# Fitting a minibinder to the helical face of an OsmC family protein

The target was an OsmC family protein from Bacilli, possibly a single domain of the full protein. Its site was a largely helical surface with both nonpolar and charged side chains, and the binder was a 63-residue miniprotein with three helices.

Target sequence: MVSIEKTNNGTFEIKNELGHVTVGLKSPGGEEGLTPLELISSSLGLCVALTLNQLIERDNLNVDELKVDVGAEKSTEKPSRIARFIVDISFSGEFDEKVKAKLIKIANRACTIGNTLAHGAEVEVNVN

Starting binder: NNRDVELAPFVVESFRRQFLAESGKPLSPEQVYDLIDELMEAPANDDDDVEFRAAVAKVAARQ

Co-folded model of the target and the binder:
């Protein structure tokens, strides 16, 4: 569960049940934090990166660096939404390209966030 | 054997749900490692669903 609360300076505190925090922003700027579009993109990228890292460790592969970049394209049609996510995955180090392709396929299949975005989810909104 | 590396709960649950949907059979958390092994060994295909179904069939046959 996460909670979002407005701060005194117009940013938003995003907190989990353990009290770990990050900062939400209305728009990108000079303040530290992420916008809603960056947060949903970060969720997707982190999901893929975490799964890949676990597979790399499981198979004891010699990978120096793992990088995941996520871009988002907004829809030009209603409703206002992200129409497309582009996930770019980079490995540094030397290893078999066939193994790399397999790891990427397995990670993408396992990624719950990616599956949720591709298929949709119900959203229930309650006011107390 | 790489079973000492703990997979995140969401990875385990994702594969358990997909295995059940494909095969109609339950997959234990330990068997998720077997499924990943079979996915790594499956013949490459442009359609990853073909690879997935082949791996599922092999694991299901061991049950």
């Amino acid at each position: 569960m996460v909670s979002i609360e407005k701060t005194n300076n117009g940013t938003f505190e995003i907190k989990n049940e353990l009290g770990h925090v990050t900062v939400g922003l209305k728009s990108p700027g000079g303040e530290e934090g992420l916008t809603p579009l960056e947060l949903i993109s970060s969720s997707l990228g982190l999901c893929v990166a975490l799964t890949l890292n676990q597979l790399i460790e499981r198979d004891n592969l010699n990978v120096d660096e793992l990088k995941v970049d996520v871009g988002a394209e907004k829809s030009t049609e209603k409703p206002s939404r992200i129409a497309r996510f582009i996930v770019d995955i980079s490995f540094s180090g030397e290893f078999d390209e066939k193994v790399k392709a397999k790891l990427i396929k397995i990670a993408n299949r396992a990624c719950t966030i990616g599956n949720t975005l591709a298929h949709g989810a119900e959203v229930e909104v309650n006011v107390n | 054997n790489n079973r000492d590396v703990e997979l995140a709960p969401f990875v385990v649950e994702s594969f358990r749900r997909q295995f059940l949907a494909e095969s109609g059979k339950p997959l234990s958390p330990e068997q998720v490692y077997d499924l990943i092994d079979e996915l790594m060994e499956a013949p490459a295909n442009d359609d990853d669903d073909v690879e997935f179904r082949a791996a599922v069939a092999k694991v299901a046959a061991r049950q």

Nothing here was measured: all structures were computed, and every statement about binding was inferred from them.

In the starting model, the binder's N-terminal loop lay along the target's Q54, E57 and R58, and helix 1 ran across the target's C47, T51, I106, R109 and A110. Helix 2 met the target's L55, R58, K102, L103 and I106, while acidic residues on helix 3 paired with the target's K102, K105 and R109.

Each candidate was made from the template, meaning the best design up to that point, and compared with it. Mutations always refer to the binder, and target residues are identified as such.

## Helices 2 and 3

The first candidate, L39->K + D48->F, was predicted to bind far more weakly than the starting design, which remained the template. L39 in helix 2 had rested against the target's I106, and D48 in helix 3 had formed a salt bridge with the target's R109. The candidate could not be placed reliably, so its contacts were unknown. A lysine beside a nonpolar patch and the removal of a charge partner were both plausible causes.

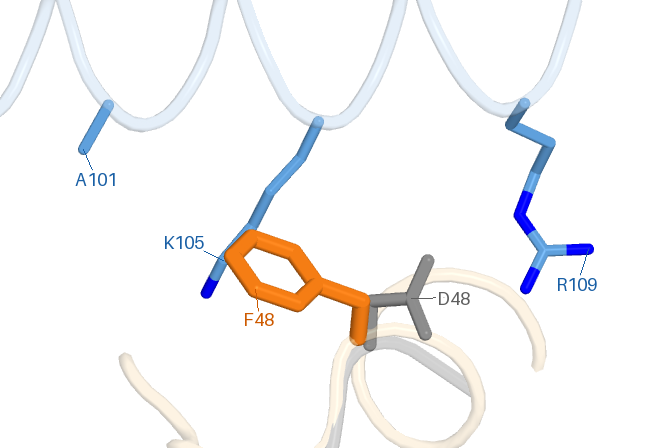
D48->F, laid onto the earlier design's pose near the target's A101, K105 and R109, with the old side chain gray, the new one orange and target residues blue. In every panel, a dashed line is a polar contact in that particular model; the description keeps to bonds found in a majority of the models.

With Y33->H in helix 2, predicted binding became tighter, and this candidate became the template. The tyrosine had lain against the target's R58 and hydrogen-bonded to it through the backbone. Histidine kept the side-chain contact, though not the hydrogen bond in this model. A smaller polar ring may have suited the arginine, but the contacts did not explain the gain.

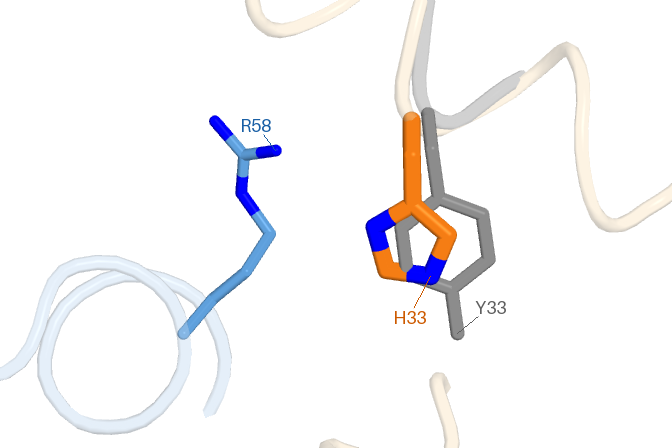
Y33->H beside the target's R58.

L39->P + E51->M was set aside, its modelled binding being much weaker. No trustworthy pose emerged. In the template, L39 had touched the target's I106 and made a backbone hydrogen bond to the target's K102, while E51 had formed salt bridges with the target's K102 and K105. Proline tends to disrupt a helix and methionine has no charge, so either could have been responsible.

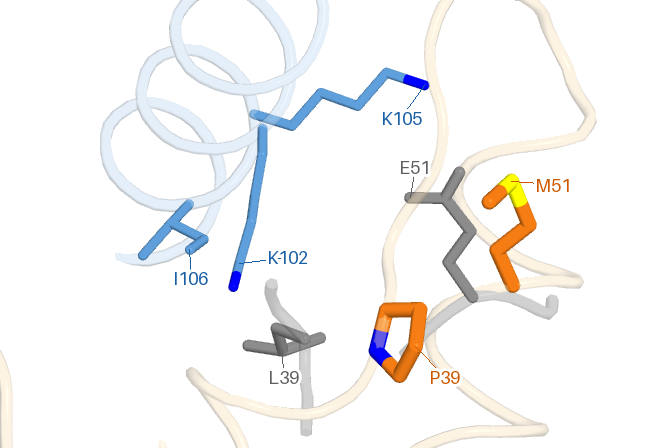
E51->M and L39->P with the target's K102, K105 and I106.

## The N-terminal loop and neighboring helices

Predicted binding weakened with L7->Q + H33->V, and the template stood. L7 in the N-terminal loop had only brushed the target's Q54, and glutamine found no lasting partner. Valine at 33 hardly reached the target's R58, probably because it is shorter than either ring. The binder's V11 gained contact with the target's Q54, but N2 and V5 came away from the target's R58, and V5 also left the target's E57.

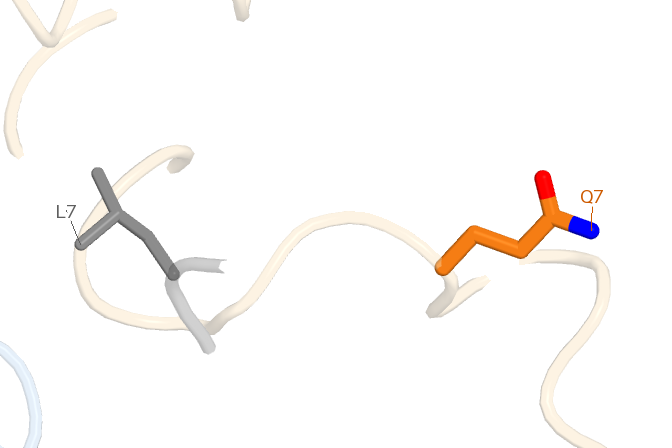
L7->Q, with the old binder laid onto the new pose and no target residue close enough to draw.

A8->L + F10->W was predicted to bind more tightly, and both mutations were carried forward. A8 had offered only a backbone hydrogen bond to the target's Q54. Leucine kept it and added side-chain contact with the target's L50 and Q54. In helix 1, F10 had touched the target's C47, whereas tryptophan also covered the target's L50 and hydrogen-bonded to the target's T51. Its large ring and NH donor seemed well matched to a nonpolar patch bordered by a hydroxyl group.

Nearby, the binder's E6 and L7 engaged the target's Q54 and V11 reached the target's A110, although V5 left the target's E57. The gain belonged to the pair, since neither mutation was tried alone.

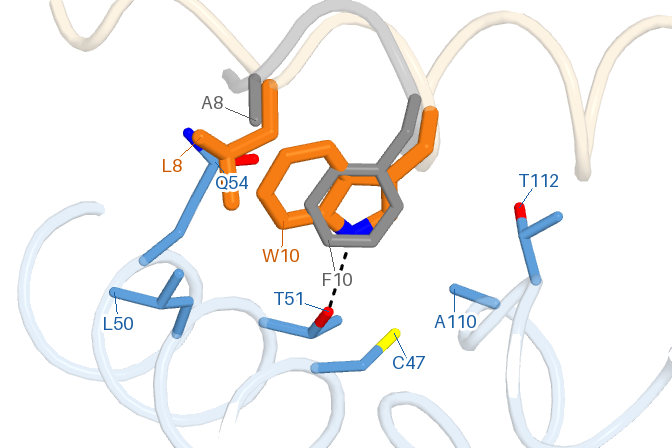
F10->W and A8->L among the target's C47, L50, T51, Q54, A110 and T112.

The candidate carrying Q31->E + L39->M, both in helix 2, was also expected to bind more tightly and took over as the template. Neither residue at position 31 had a stable target contact. Methionine, like leucine, lay against the target's I106 and kept the backbone hydrogen bond to the target's K102, while the binder's S14 lost a hydrogen bond to the backbone of the target's R109. These contacts left the improvement unexplained. Still, the outcomes at 39 were consistent with a need for a nonpolar residue that sits comfortably in a helix.

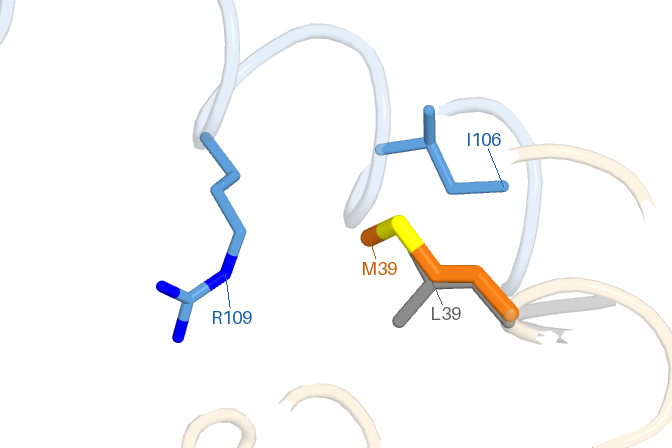
L39->M near the target's I106 and R109.

N1->Q left predicted binding essentially unchanged and was not adopted. Both amides, at the tip of the binder, only skimmed the target's R58, D59 and N60. The binder's D37 also came near the like-charged D59 of the target, with no evident net cost.

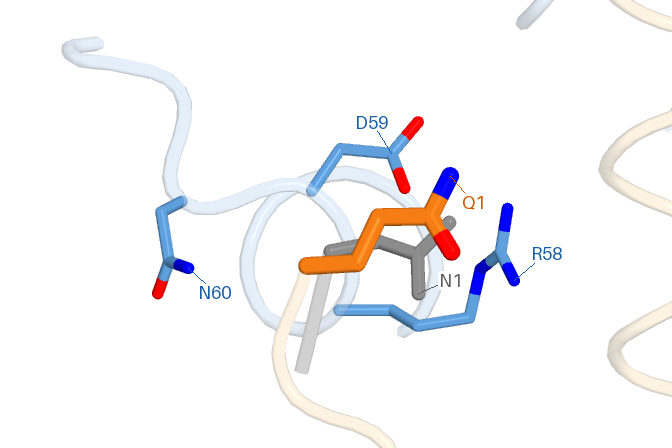
N1->Q near the target's R58, D59 and N60.

Nor did E6->P noticeably shift predicted binding, so the template stayed. This loop position hydrogen-bonded to the target's Q54 through its backbone both before and after. Proline retains a backbone carbonyl, which may be why the glutamate side chain was dispensable.

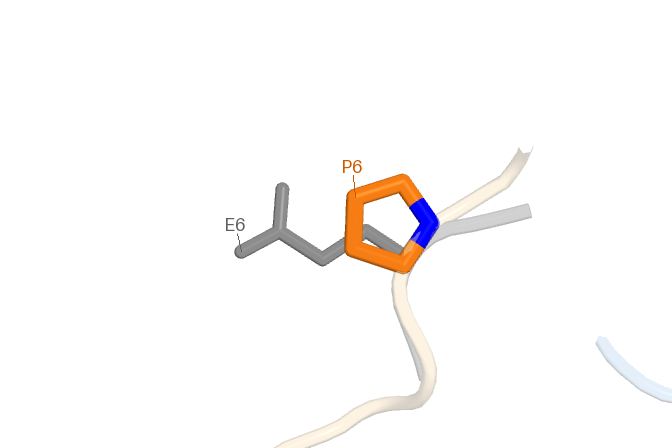
E6->P, with no target residue near enough to be shown.

## Helix 1 and the contacts flanking it

S14->L in helix 1 gave weaker predicted binding and was dropped. Serine had fitted against the target's A110 and hydrogen-bonded to its backbone. Leucine still touched that alanine but lost the bond. The effects spread, as the binder's W10 lost its hold on the target's C47 and T51, and E6 lost its hydrogen bond to the target's Q54. This single mutation suggested that a small polar residue let the helix sit close, whereas a bulky one nudged it out of position.

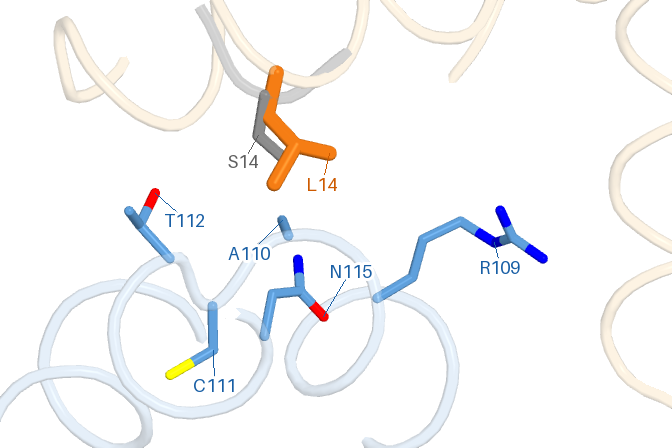
S14->L facing the target's R109, A110, C111, T112 and N115.

The candidate L8->I + D49->F was likewise predicted to bind more weakly than the template. Isoleucine preserved leucine's contacts with the target's L50 and Q54, although the binder's W10 lost its hydrogen bond to the target's T51, V11 left that threonine, and E6 lost its bond to the target's Q54. In helix 3, phenylalanine replaced a salt bridge to the target's R109 with a glancing contact, and D48 picked up contact with the target's K105. The missing salt bridge was a likely cost, but isoleucine's different branching could also have mattered.

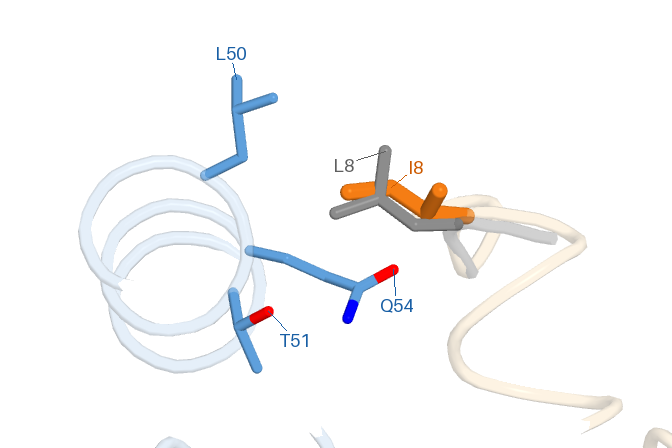
L8->I beside the target's L50, T51 and Q54.

A large drop in predicted binding followed F15->I + F52->Q, and neither was kept. F15 had spanned the target's I106, R109 and A110, while isoleucine made no consistent contact. In helix 3, F52 had lain against the target's R109, and glutamine hydrogen-bonded to it instead. The binder's Q18 lost a hydrogen bond to that arginine, and W10 and V11 left the target's C47 and A110, respectively. A new salt bridge from D48 to the target's K105 did not compensate. The aromatic rings probably supplied a broad contact surface that the smaller replacements could not.

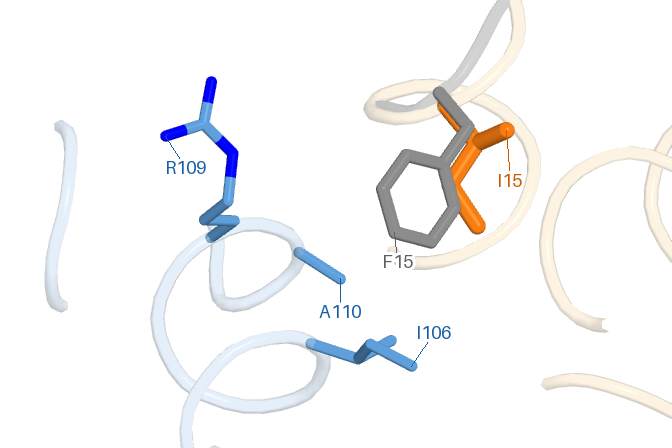
F15->I opposite the target's I106, R109 and A110.

For L8->D + W10->F + L20->R, the prediction was weaker binding, leaving the template in place. Aspartate kept the backbone hydrogen bond to the target's Q54 but gave up leucine's side-chain contacts. Phenylalanine lost tryptophan's contacts with the target's C47, L50 and T51, and merely grazed the target's T112. Position 20 stayed out of steady contact either way. The binder's E6 and L7 also slipped from the target's Q54, and R3 approached the like-charged R58 of the target. Uncovering the patch around the target's L50 seemed the likeliest cause.

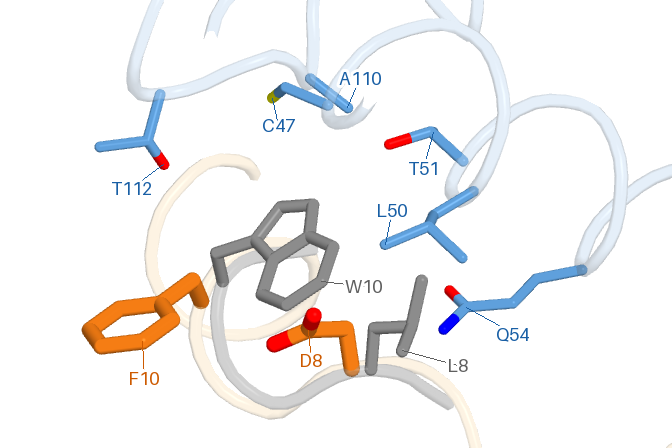
W10->F and L8->D with the target's C47, L50, T51, Q54, A110 and T112.

## The loops and the charged rim

N1->F + A42->F was expected to bind more weakly and went no further. Where N1 had made only light contacts, phenylalanine settled against the target's D59, and the binder's N2 lost contact with the target's R58. Position 42, in the loop after helix 2, kept its backbone hydrogen bond to the target's K102 and gained nothing from the ring. Extra nonpolar bulk apparently offered little beside these charged residues.

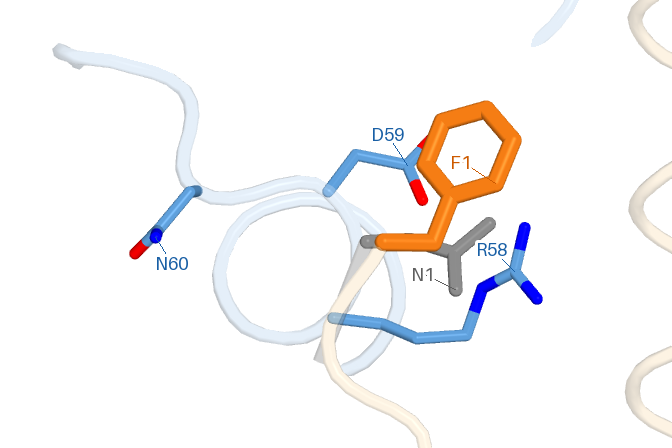
N1->F near the target's R58, D59 and N60.

Tighter binding was predicted for N1->Q + E6->P + A44->M, which became the template. Q1 now rested against the target's R58, and P6 retained the backbone hydrogen bond to the target's Q54, although the binder's R3 came close to the like-charged R58. In the loop after helix 2, A44 had scarcely reached the target's K102, but methionine lay along the target's K98 and K102. Lysines have long hydrocarbon stems that a flexible nonpolar side chain can cover. Because the other two mutations had each been neutral alone, A44->M was the likeliest contributor, though a joint effect could not be excluded.

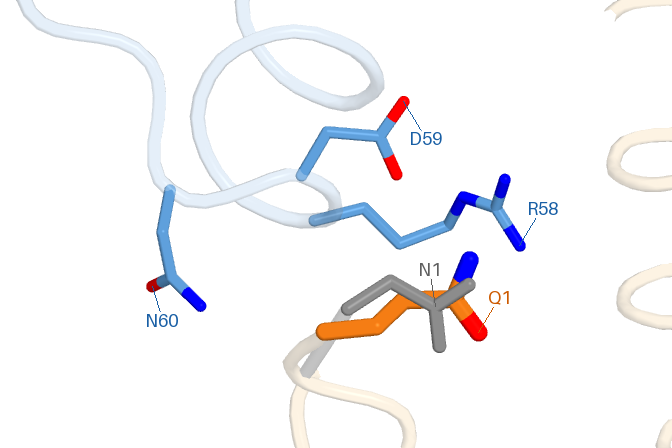
N1->Q alongside the target's R58, D59 and N60.

L8->A + M44->E weakened predicted binding and was rejected. Alanine kept only the backbone hydrogen bond to the target's Q54, losing contact with the target's L50. The binder's P6 and L7 left the target's Q54 and W10 left the target's C47, while V5 regained the target's E57. Despite its complementary charge, E44 made only faint contact with the target's K98 and K102. An opposite charge nearby thus did not guarantee a salt bridge.

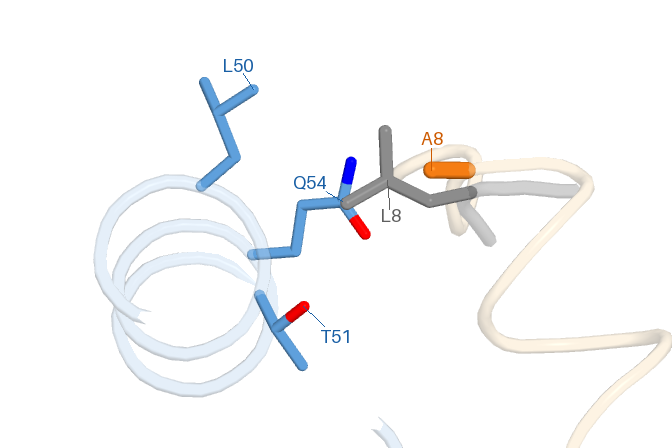
L8->A beside the target's L50, T51 and Q54.

N2->E + E51->K + F52->Y was predicted to bind far more weakly, so the template was retained. N2 had lain against the target's R58 with a hydrogen bond between their backbones, but glutamate held no stable contact. Lysine at 51 lost the salt bridges to the target's K102 and K105, placing positive charge near positive charge. Tyrosine at 52 kept the contact with the target's R109. The binder's Q1 and W10 lost contact with the target's R58 and C47, respectively, and a backbone hydrogen bond to the target's K102 passed from M39 to M40. The charge reversal was a strong suspect, though it was not isolated.

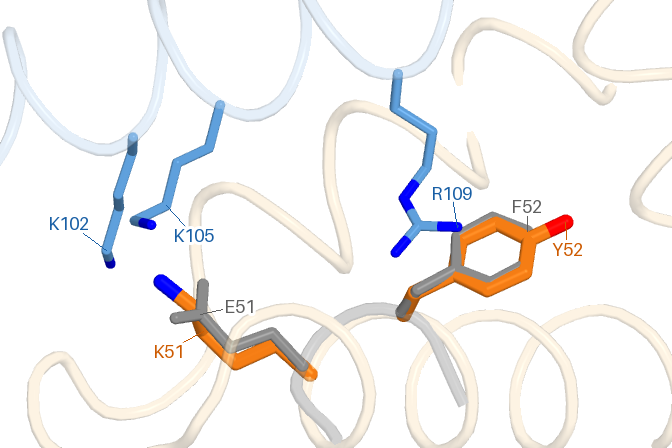
E51->K and F52->Y facing the target's K102, K105 and R109.

## The whole interface

The best design overall carried N1->Q + E6->P + A8->L + F10->W + Q31->E + Y33->H + L39->M + A44->M. It was predicted to bind far more tightly than the starting design, with a confidently modelled interface.

Final binder: QNRDVPLLPWVVESFRRQFLAESGKPLSPEEVHDLIDEMMEAPMNDDDDVEFRAAVAKVAARQ

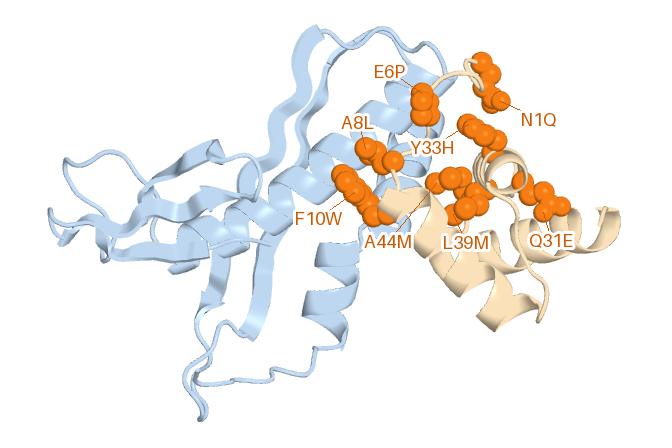
The final complex, with the target pale blue, the binder pale orange and side chains that differ from the start shown as orange spheres.

The predictions favored covering the target's C47, L50, T51 and Q54 with leucine at binder position 8 and tryptophan at 10. Around the target's I106, R109 and A110, they favored a small hydrogen-bonding residue at 14, aromatic rings at 15 and 52, and a helix-compatible nonpolar residue such as methionine at 39. The binder's Q18 hydrogen-bonded to the target's R109, and I36 and M40 completed the nonpolar center, although these three were never varied.

At the rim, the models favored histidine at 33 against the target's R58, methionine at 44 along the target's K98 and K102, and acidic residues at 48, 49 and 51 facing the target's R109, K105 and K102. They argued against bulk at 14, lysine or proline at 39, smaller side chains at 8, 10 and 15, and removing or reversing the negative charges on helix 3. Apart from position 14, those warnings came from combined mutations and were less certain for any one residue.